The target is a GyrI-like domain-containing protein from Enterococcus hulanensis.

Target sequence: MKYKVEARVIESFQVAFMKYEGKIAEANEFFPSVFKSVRGKSNGAPLFNFLKINSEKKEGIMELCVPTSELPIGNAIRTKKMKSFRAICTTHIGSYDTLQNAYHAMYEFAQKNKVALSVTGIREVYIKGPGMFLKGNPDKYITEIQIPVVEK

Starting binder: DPDREFNERLVALLRRIAAALRAGESDELVEALEREFDEIAEGSNGLEFDADEPEAREALAEYREARR

Predicted structure:
Amino acid sequence: MKYKVEARVIESFQVAFMKYEGKIAEANEFFPSVFKSVRGKSNGAPLFNFLKINSEKKEGIMELCVPTSELPIGNAIRTKKMKSFRAICTTHIGSYDTLQNAYHAMYEFAQKNKVALSVTGIREVYIKGPGMFLKGNPDKYITEIQIPVVEK
Amino acid sequence: DPDREFNERLVALLRRIAAALRAGESDELVEALEREFDEIAEGSNGLEFDADEPEAREALAEYREARR
């Protein structure tokens, strides 16, 4: 699969979010709680914001974010404004099992173009994915990956 | 009984989706049915799909198998 890697500025937006620590594969189970806290009123695709990743253990410290202008109900879900930053971005179409192909392409792009990348603040934006109960067709999932550029 | 009717409606839709998948129906048809399921399950006024109900568990299993 061929990837188009582009640098762009990711603009600021408000999210409702919860912090999660544990197995990355299990984090997805908690998105419904964030979505329900704003009564389903999102204004963009849900995303993971990875703060720390242990690739060998497949564990992480991350934020589960739902873009919204609403104030959440409950005590575990908070809001914040995600700051603007520069990133390299690519879009992955397909199953999450092949996401690492997109990451390989991005790191190759960064090496070739001498772009320094952050190890924190990586985002996966789930533009199209499984529903609450139905997986749908994973070959048609759409995920944007955003890796921050290290700046002066 | 609106709770039972709600669950029965969603179970029936699941079985229709699984049957469409097994029959090799078009992606457009299957995806439209999946969207309909998601919209009903998310948009209900205080009603929640009981995925642990025996008929629902069976229908979800049939769907997952058909999607493999």

Every structure and outcome here is a prediction, with no affinity measurement behind it.

The first mutant, L14->T + A41->Y, ranks far better than the start and becomes the reference. Binder A41 contacts only the target's F133, whereas tyrosine also reaches P32, K36 and M132 and makes a backbone hydrogen bond to K36. Binder E42 gains contact with target F35, and binder S44 and L47 hydrogen-bond to K36, although E34 and R67 lose some contacts. Position 14 just grazes target L134 either way. The ring filling space beside F133 is the likelier cause, but neither swap is tested alone.

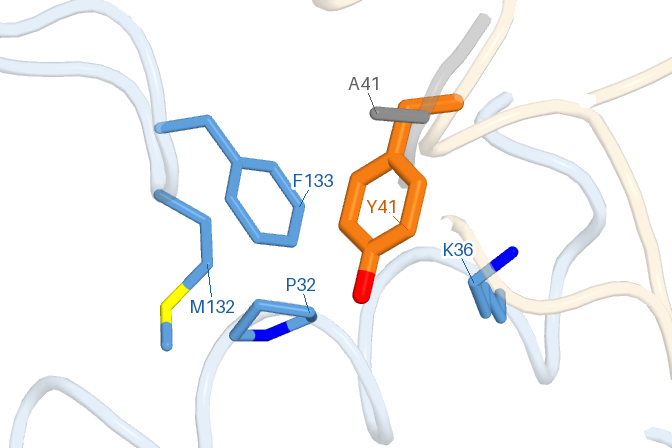
A41->Y near target P32, K36, M132 and F133, with the old binder laid onto the new pose (old side chain gray, new one orange, target residues blue). Only one of the repeated predictions is pictured each time, with dashes for its possible hydrogen bonds; some don't hold up in repeat predictions, and the text doesn't count them.

N45->V + Y63->E + R67->Y is expected to hurt badly. Binder Y63 lies against target L134 and hydrogen-bonds to the G136 backbone. Glutamate keeps both interactions and adds K135, Y67 extends from target G136 to N137, and position 45 stays marginal. These contacts don't explain the drop, though losing a ring beside L134 may matter.

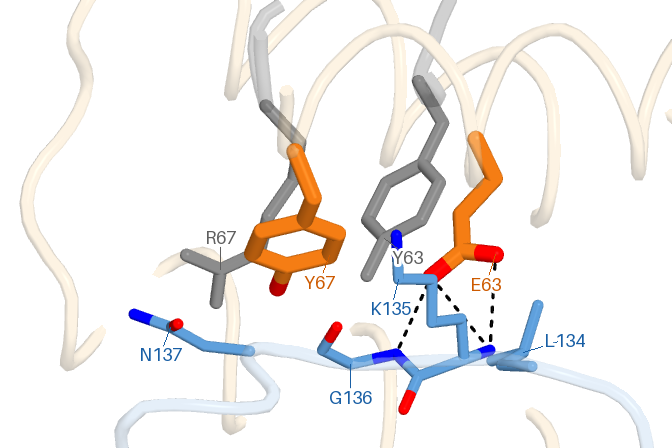
Y63->E + R67->Y beside target L134, K135, G136 and N137.

With E31->L + E42->D, the design ranks far worse than the reference. Binder E31 forms salt bridges with target K128 and K140, while leucine can only lean on K128. The shorter D42 still meets target F35 but loses the backbone hydrogen bond to G40. Taking an acid away from the lysines is a plausible cost.

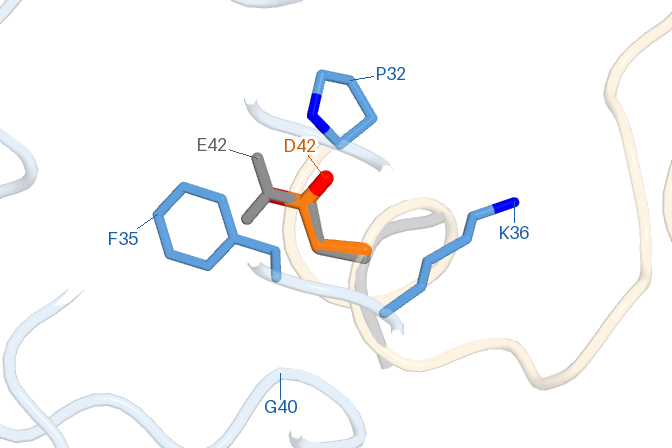
E42->D with target P32, F35, K36 and G40.

E34->K + L47->M also ranks far worse, and no reliable bound structure emerges. In the reference, binder E34 brushes target L134 and G136, and L47 hydrogen-bonds to target K36 through the backbone. Methionine could in principle keep that bond, so I suspect the charge reversal near a lysine-rich surface.

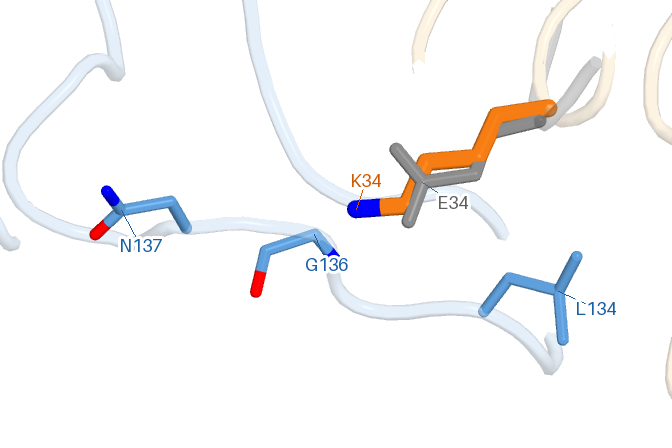
E34->K laid onto the earlier pose, near target L134, G136 and N137.

A large loss is expected from E31->L + Y63->M, whose placement on the target is uncertain. Leucine cannot make binder E31's salt bridges to target K128 and K140. Methionine stays hydrophobic but lacks the ring and hydroxyl that Y63 offers to target L134 and G136. Either change could be responsible.

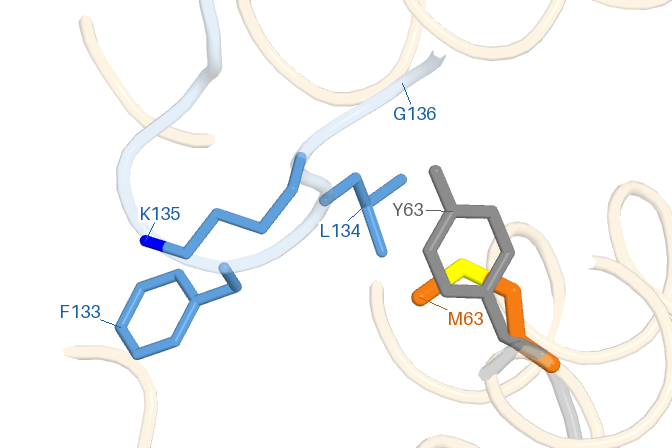
Y63->M laid onto the earlier pose, near target F133, L134, K135 and G136.

Y41->L + E42->Y + N45->G ranks about level with the reference, which stays in place. Binder L41 retains only target F133, but Y42 covers P32, F35 and K36 and keeps the backbone bond to G40. G45 has no lasting contact, and binder S44 loses its bond to K36. The new ring seems to take over part of the old one's job, which would account for the tie.

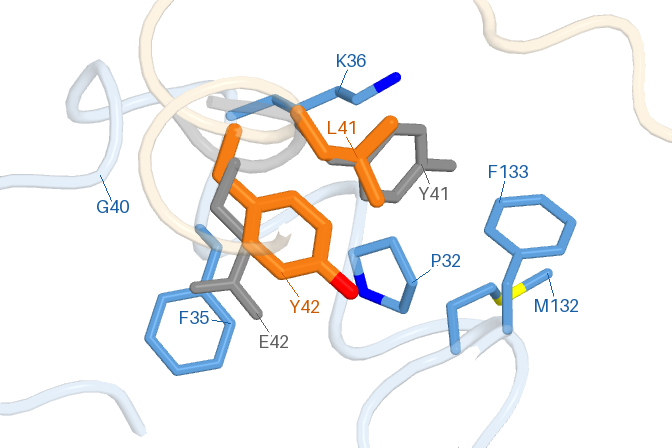
E42->Y + Y41->L with target P32, F35, K36, G40, M132 and F133.

The mutant E31->Q + E34->A + E42->P ranks far worse, and it docks differently. Binder Q31 meets target L134 instead of pairing with the lysines, A34 sits against F133 and L134, and P42 keeps F35 without the G40 bond. Removing these acids may weaken the attraction to the target, and proline can also distort the second helix.

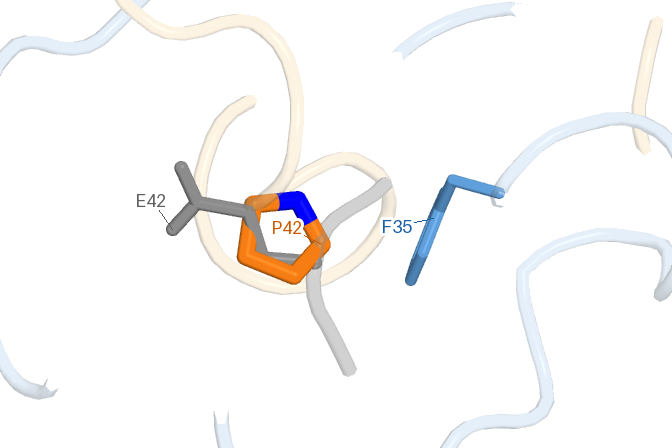
E42->P beside target F35, with the old binder laid onto the new pose.

Y41->D + Y63->Q is expected to hurt a great deal, and gives no dependable binding mode. In the reference, these binder tyrosines cover target P32, K36, M132 and F133 in one case, and L134 and G136 in the other. Smaller polar side chains are probably poor substitutes on such largely nonpolar surfaces.

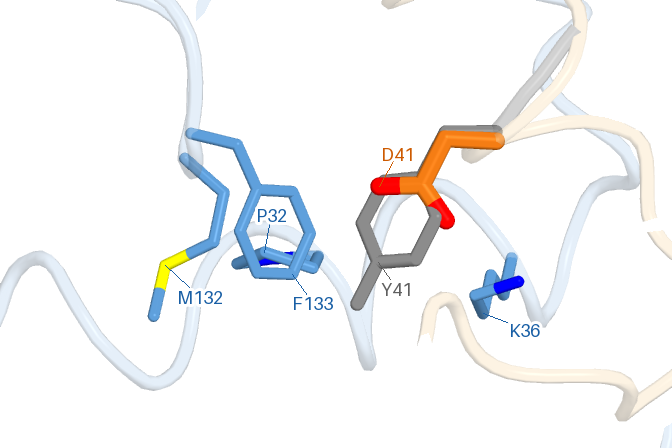
Y41->D laid onto the earlier pose, near target P32, K36, M132 and F133.

Next, I17->F + F37->Y + G43->H ranks far worse, again without a trustworthy complex. Binder F37 normally rests on target F133 and L134, while I17 only skims L134 and G43 skims R39 and G40. Every swap adds bulk, so crowding is possible, as is the cost of burying a hydroxyl at 37.

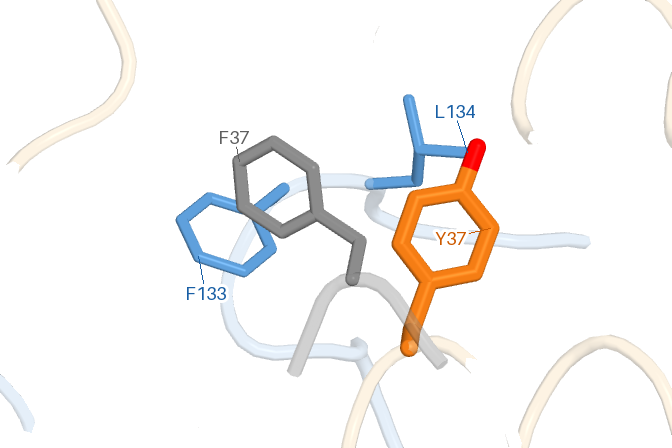
F37->Y next to target F133 and L134.

D27->P + Y41->G + E42->Y ranks worse. Proline removes binder D27's salt bridge to target K140, and binder E31 loses its own bridge to that lysine. G41 leaves F133 and scarcely reaches K36, while Y42 covers target P32, F35 and M132. Unlike the earlier leucine, glycine offers F133 nothing, but the lost bridges or a less stable helix could equally explain the result.

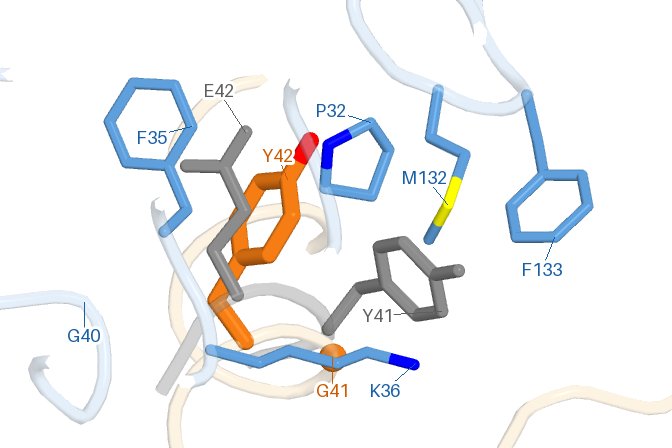
E42->Y + Y41->G with target P32, F35, K36, G40, M132 and F133.

For E42->K + F49->T + R67->H, the ranking is far worse and the bound arrangement is unresolved. In the reference, binder E42 contacts target F35 and G40, F49 contacts F133, and R67 contacts G136. Threonine cannot match a phenyl ring's surface against F133, making it a reasonable suspect among the three.

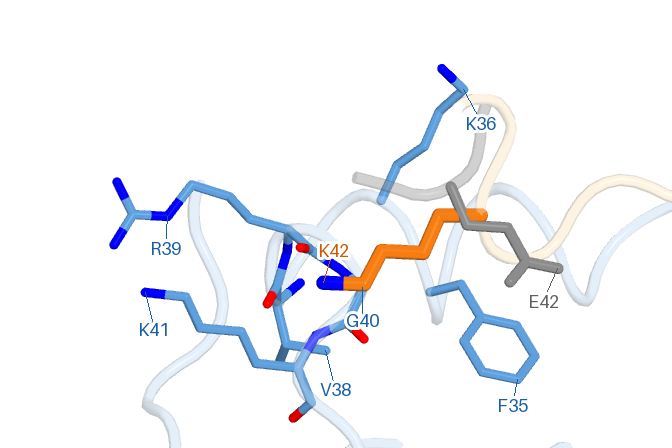
E42->K laid onto the earlier pose, near target F35, K36, V38, R39, G40 and K41.

F6->Y + E42->K + N45->D is expected to hurt. Binder K42 keeps target F35 and the G40 backbone bond and adds M132, while Y6 and D45 only glance off target K36 and I73, respectively. Binder D38 gains a bond to the M132 backbone, but Y41 loses its bond to K36. The mixed contacts give no clear explanation, although they show that lysine at 42 can fit a modelled complex.

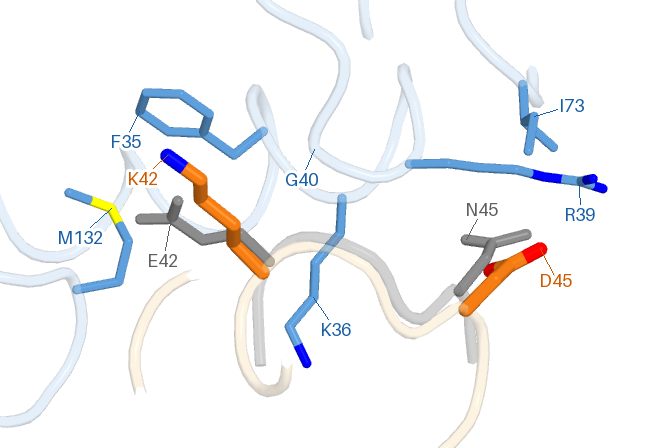
E42->K + N45->D with target F35, K36, R39, G40, I73 and M132.

E34->L + L60->F ranks far worse, with no convincing placement of the binder. Both original residues are light contacts, binder E34 with target L134 and G136, and L60 with F133 and L134. Making them more hydrophobic might look attractive, but the acid's charge may matter, or phenylalanine may crowd the helices.

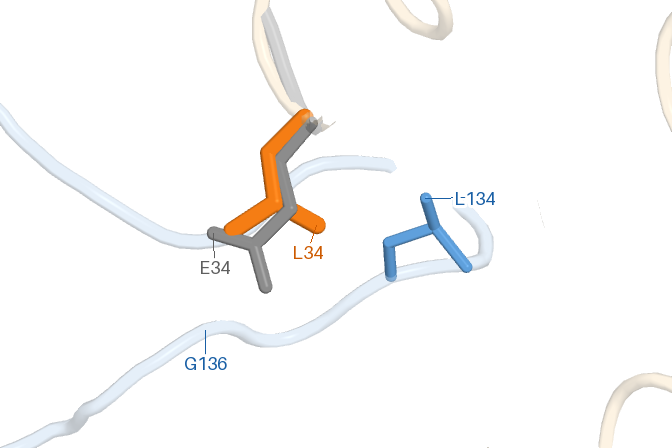
E34->L laid onto the earlier pose, near target L134 and G136.

I17->A + E31->D is expected to help and becomes the new reference. Binder A17 gives up a faint contact with target L134. D31 keeps the salt bridge to target K128 but drops K140, and binder E34 settles against L134. Smaller side chains may let the binder seat better, though the contacts don't make the gain obvious. Unlike leucine or glutamine, aspartate preserves the charge at 31.

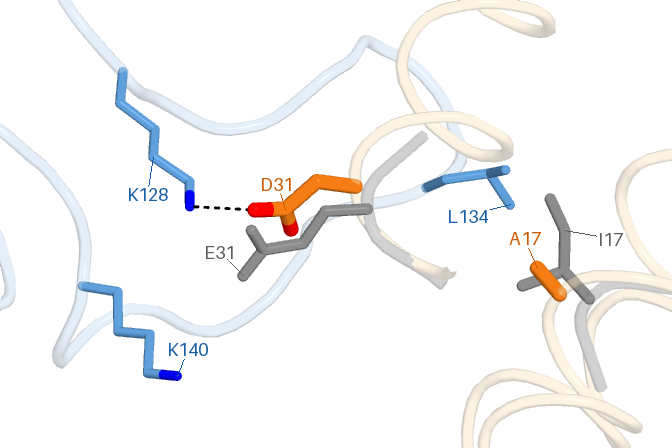
E31->D + I17->A with target K128, L134 and K140.

Against that reference, T14->V + D31->N + D38->E ranks worse. Binder V14 sits more firmly on target L134, and E38 reaches G131 and hydrogen-bonds to the M132 backbone. N31, however, trades the K128 salt bridge for a weak touch. Asparagine is nearly aspartate's shape, so the missing charge is the likeliest cause.

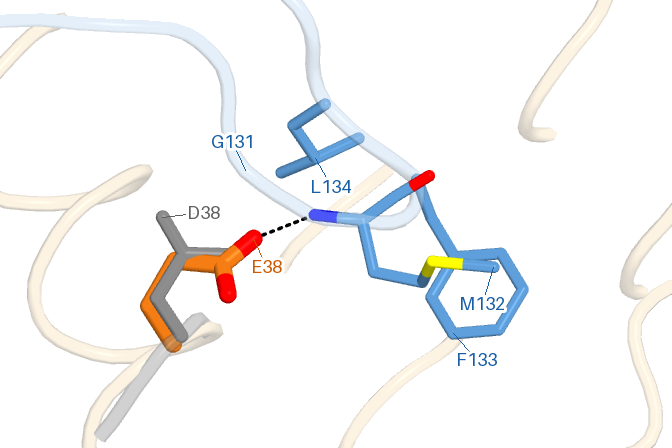
D38->E with target G131, M132, F133 and L134.

E36->R + E42->Y + R67->W ranks better and is carried forward as the reference. Binder Y42 spreads from target F35 onto P32 and K36, and W67 adds K140 to the G136 and N137 contacts. Position 36 of the binder stays off the interface. Binder D38 gains G131 and the M132 backbone bond, while Y41 withdraws from P32, and both Y41 and S44 lose their bonds to K36. Broader aromatic coverage plausibly outweighs those losses, but the credit cannot be divided among the swaps.

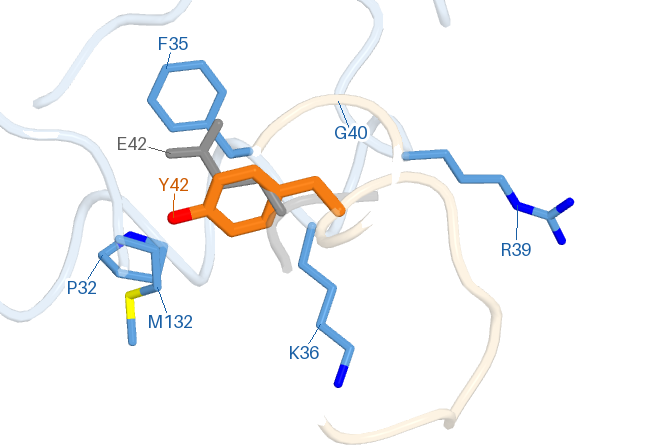
E42->Y with target P32, F35, K36, R39, G40 and M132.

E34->Y + Y41->K + Y63->I is expected to hurt substantially. By this point binder E34 forms a salt bridge with target K128, which tyrosine gives up while keeping L134 and gaining a bond to the K135 backbone. Binder K41 holds F133 but loses M132, and I63 holds L134 but loses the G136 bond. Binder D27 picks up K128, yet T14 and A51 slip off L134 and F133. The hold on this target loop appears to loosen in several places.

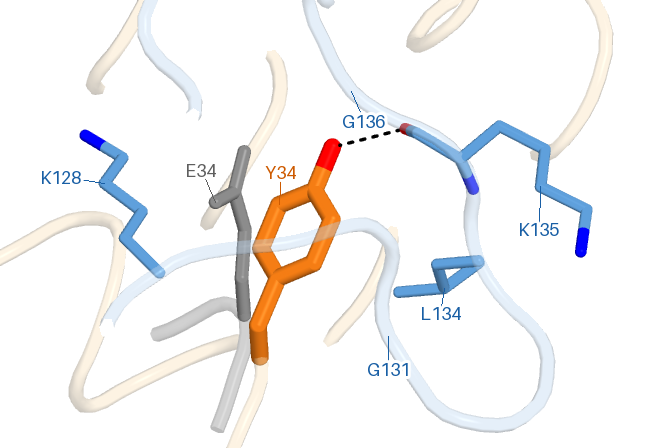
E34->Y with target K128, G131, L134, K135 and G136.

R35->Y + N45->G + F49->S ranks far worse than the reference. Binder position 35 remains off the interface, and 45 still only brushes target R39. Serine hardly reaches target F133, where F49 made solid contact, and binder W67 loses K140. Binder L60 gains F133, apparently without compensating. Since N45->G also appeared in the tied mutant, the missing ring at 49 is the best guess.

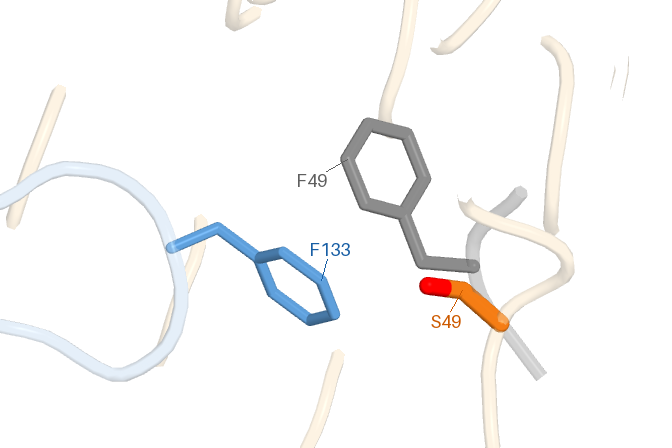
F49->S beside target F133.

The best design overall carries L14->T + I17->A + E31->D + E36->R + A41->Y + E42->Y + R67->W. It ranks far better than the start, and its interface is predicted with confidence.

Final binder: DPDREFNERLVALTRRAAAALRAGESDELVDALERRFDEIYYGSNGLEFDADEPEAREALAEYREAWR

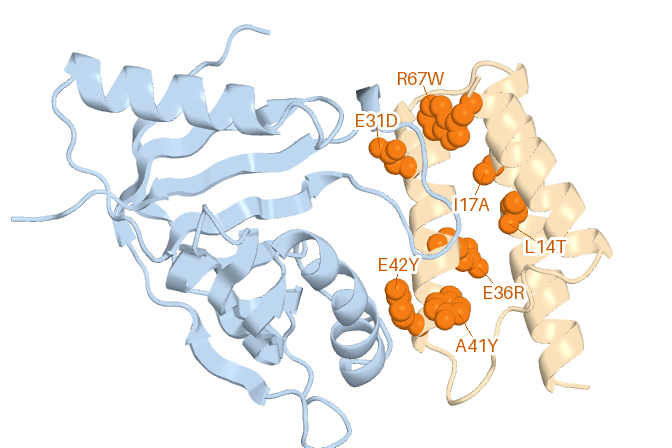
The whole final complex, with the target pale blue, the binder pale orange and side chains that differ from the start as orange spheres.

The predictions favor a binder that surrounds the target's F133 and L134 with hydrophobic, mostly aromatic side chains. Binder F37, Y41, F49 and A51 enclose F133, while T14, E34, F37 and Y63 meet L134. Y63 also hydrogen-bonds to the G136 backbone, and D38 to that of M132. At the edges, tyrosine at 42 suits the target helix bearing P32, F35 and K36, and tryptophan at 67 suits G136, N137 and K140.

They also favor acids facing the target's lysines, with binder D27 opposite K140, and D31 and E34 opposite K128. Every mutant that removes one of these acids ranks worse, as does every one that replaces F37, F49 or Y63, though always alongside other swaps. Avoid those changes, and be wary of glycine or a charge at 41, proline in the second helix and extra bulk at 17 or 60. Added contacts alone do not guarantee better predicted binding, especially when they cost a salt bridge or a well-placed ring.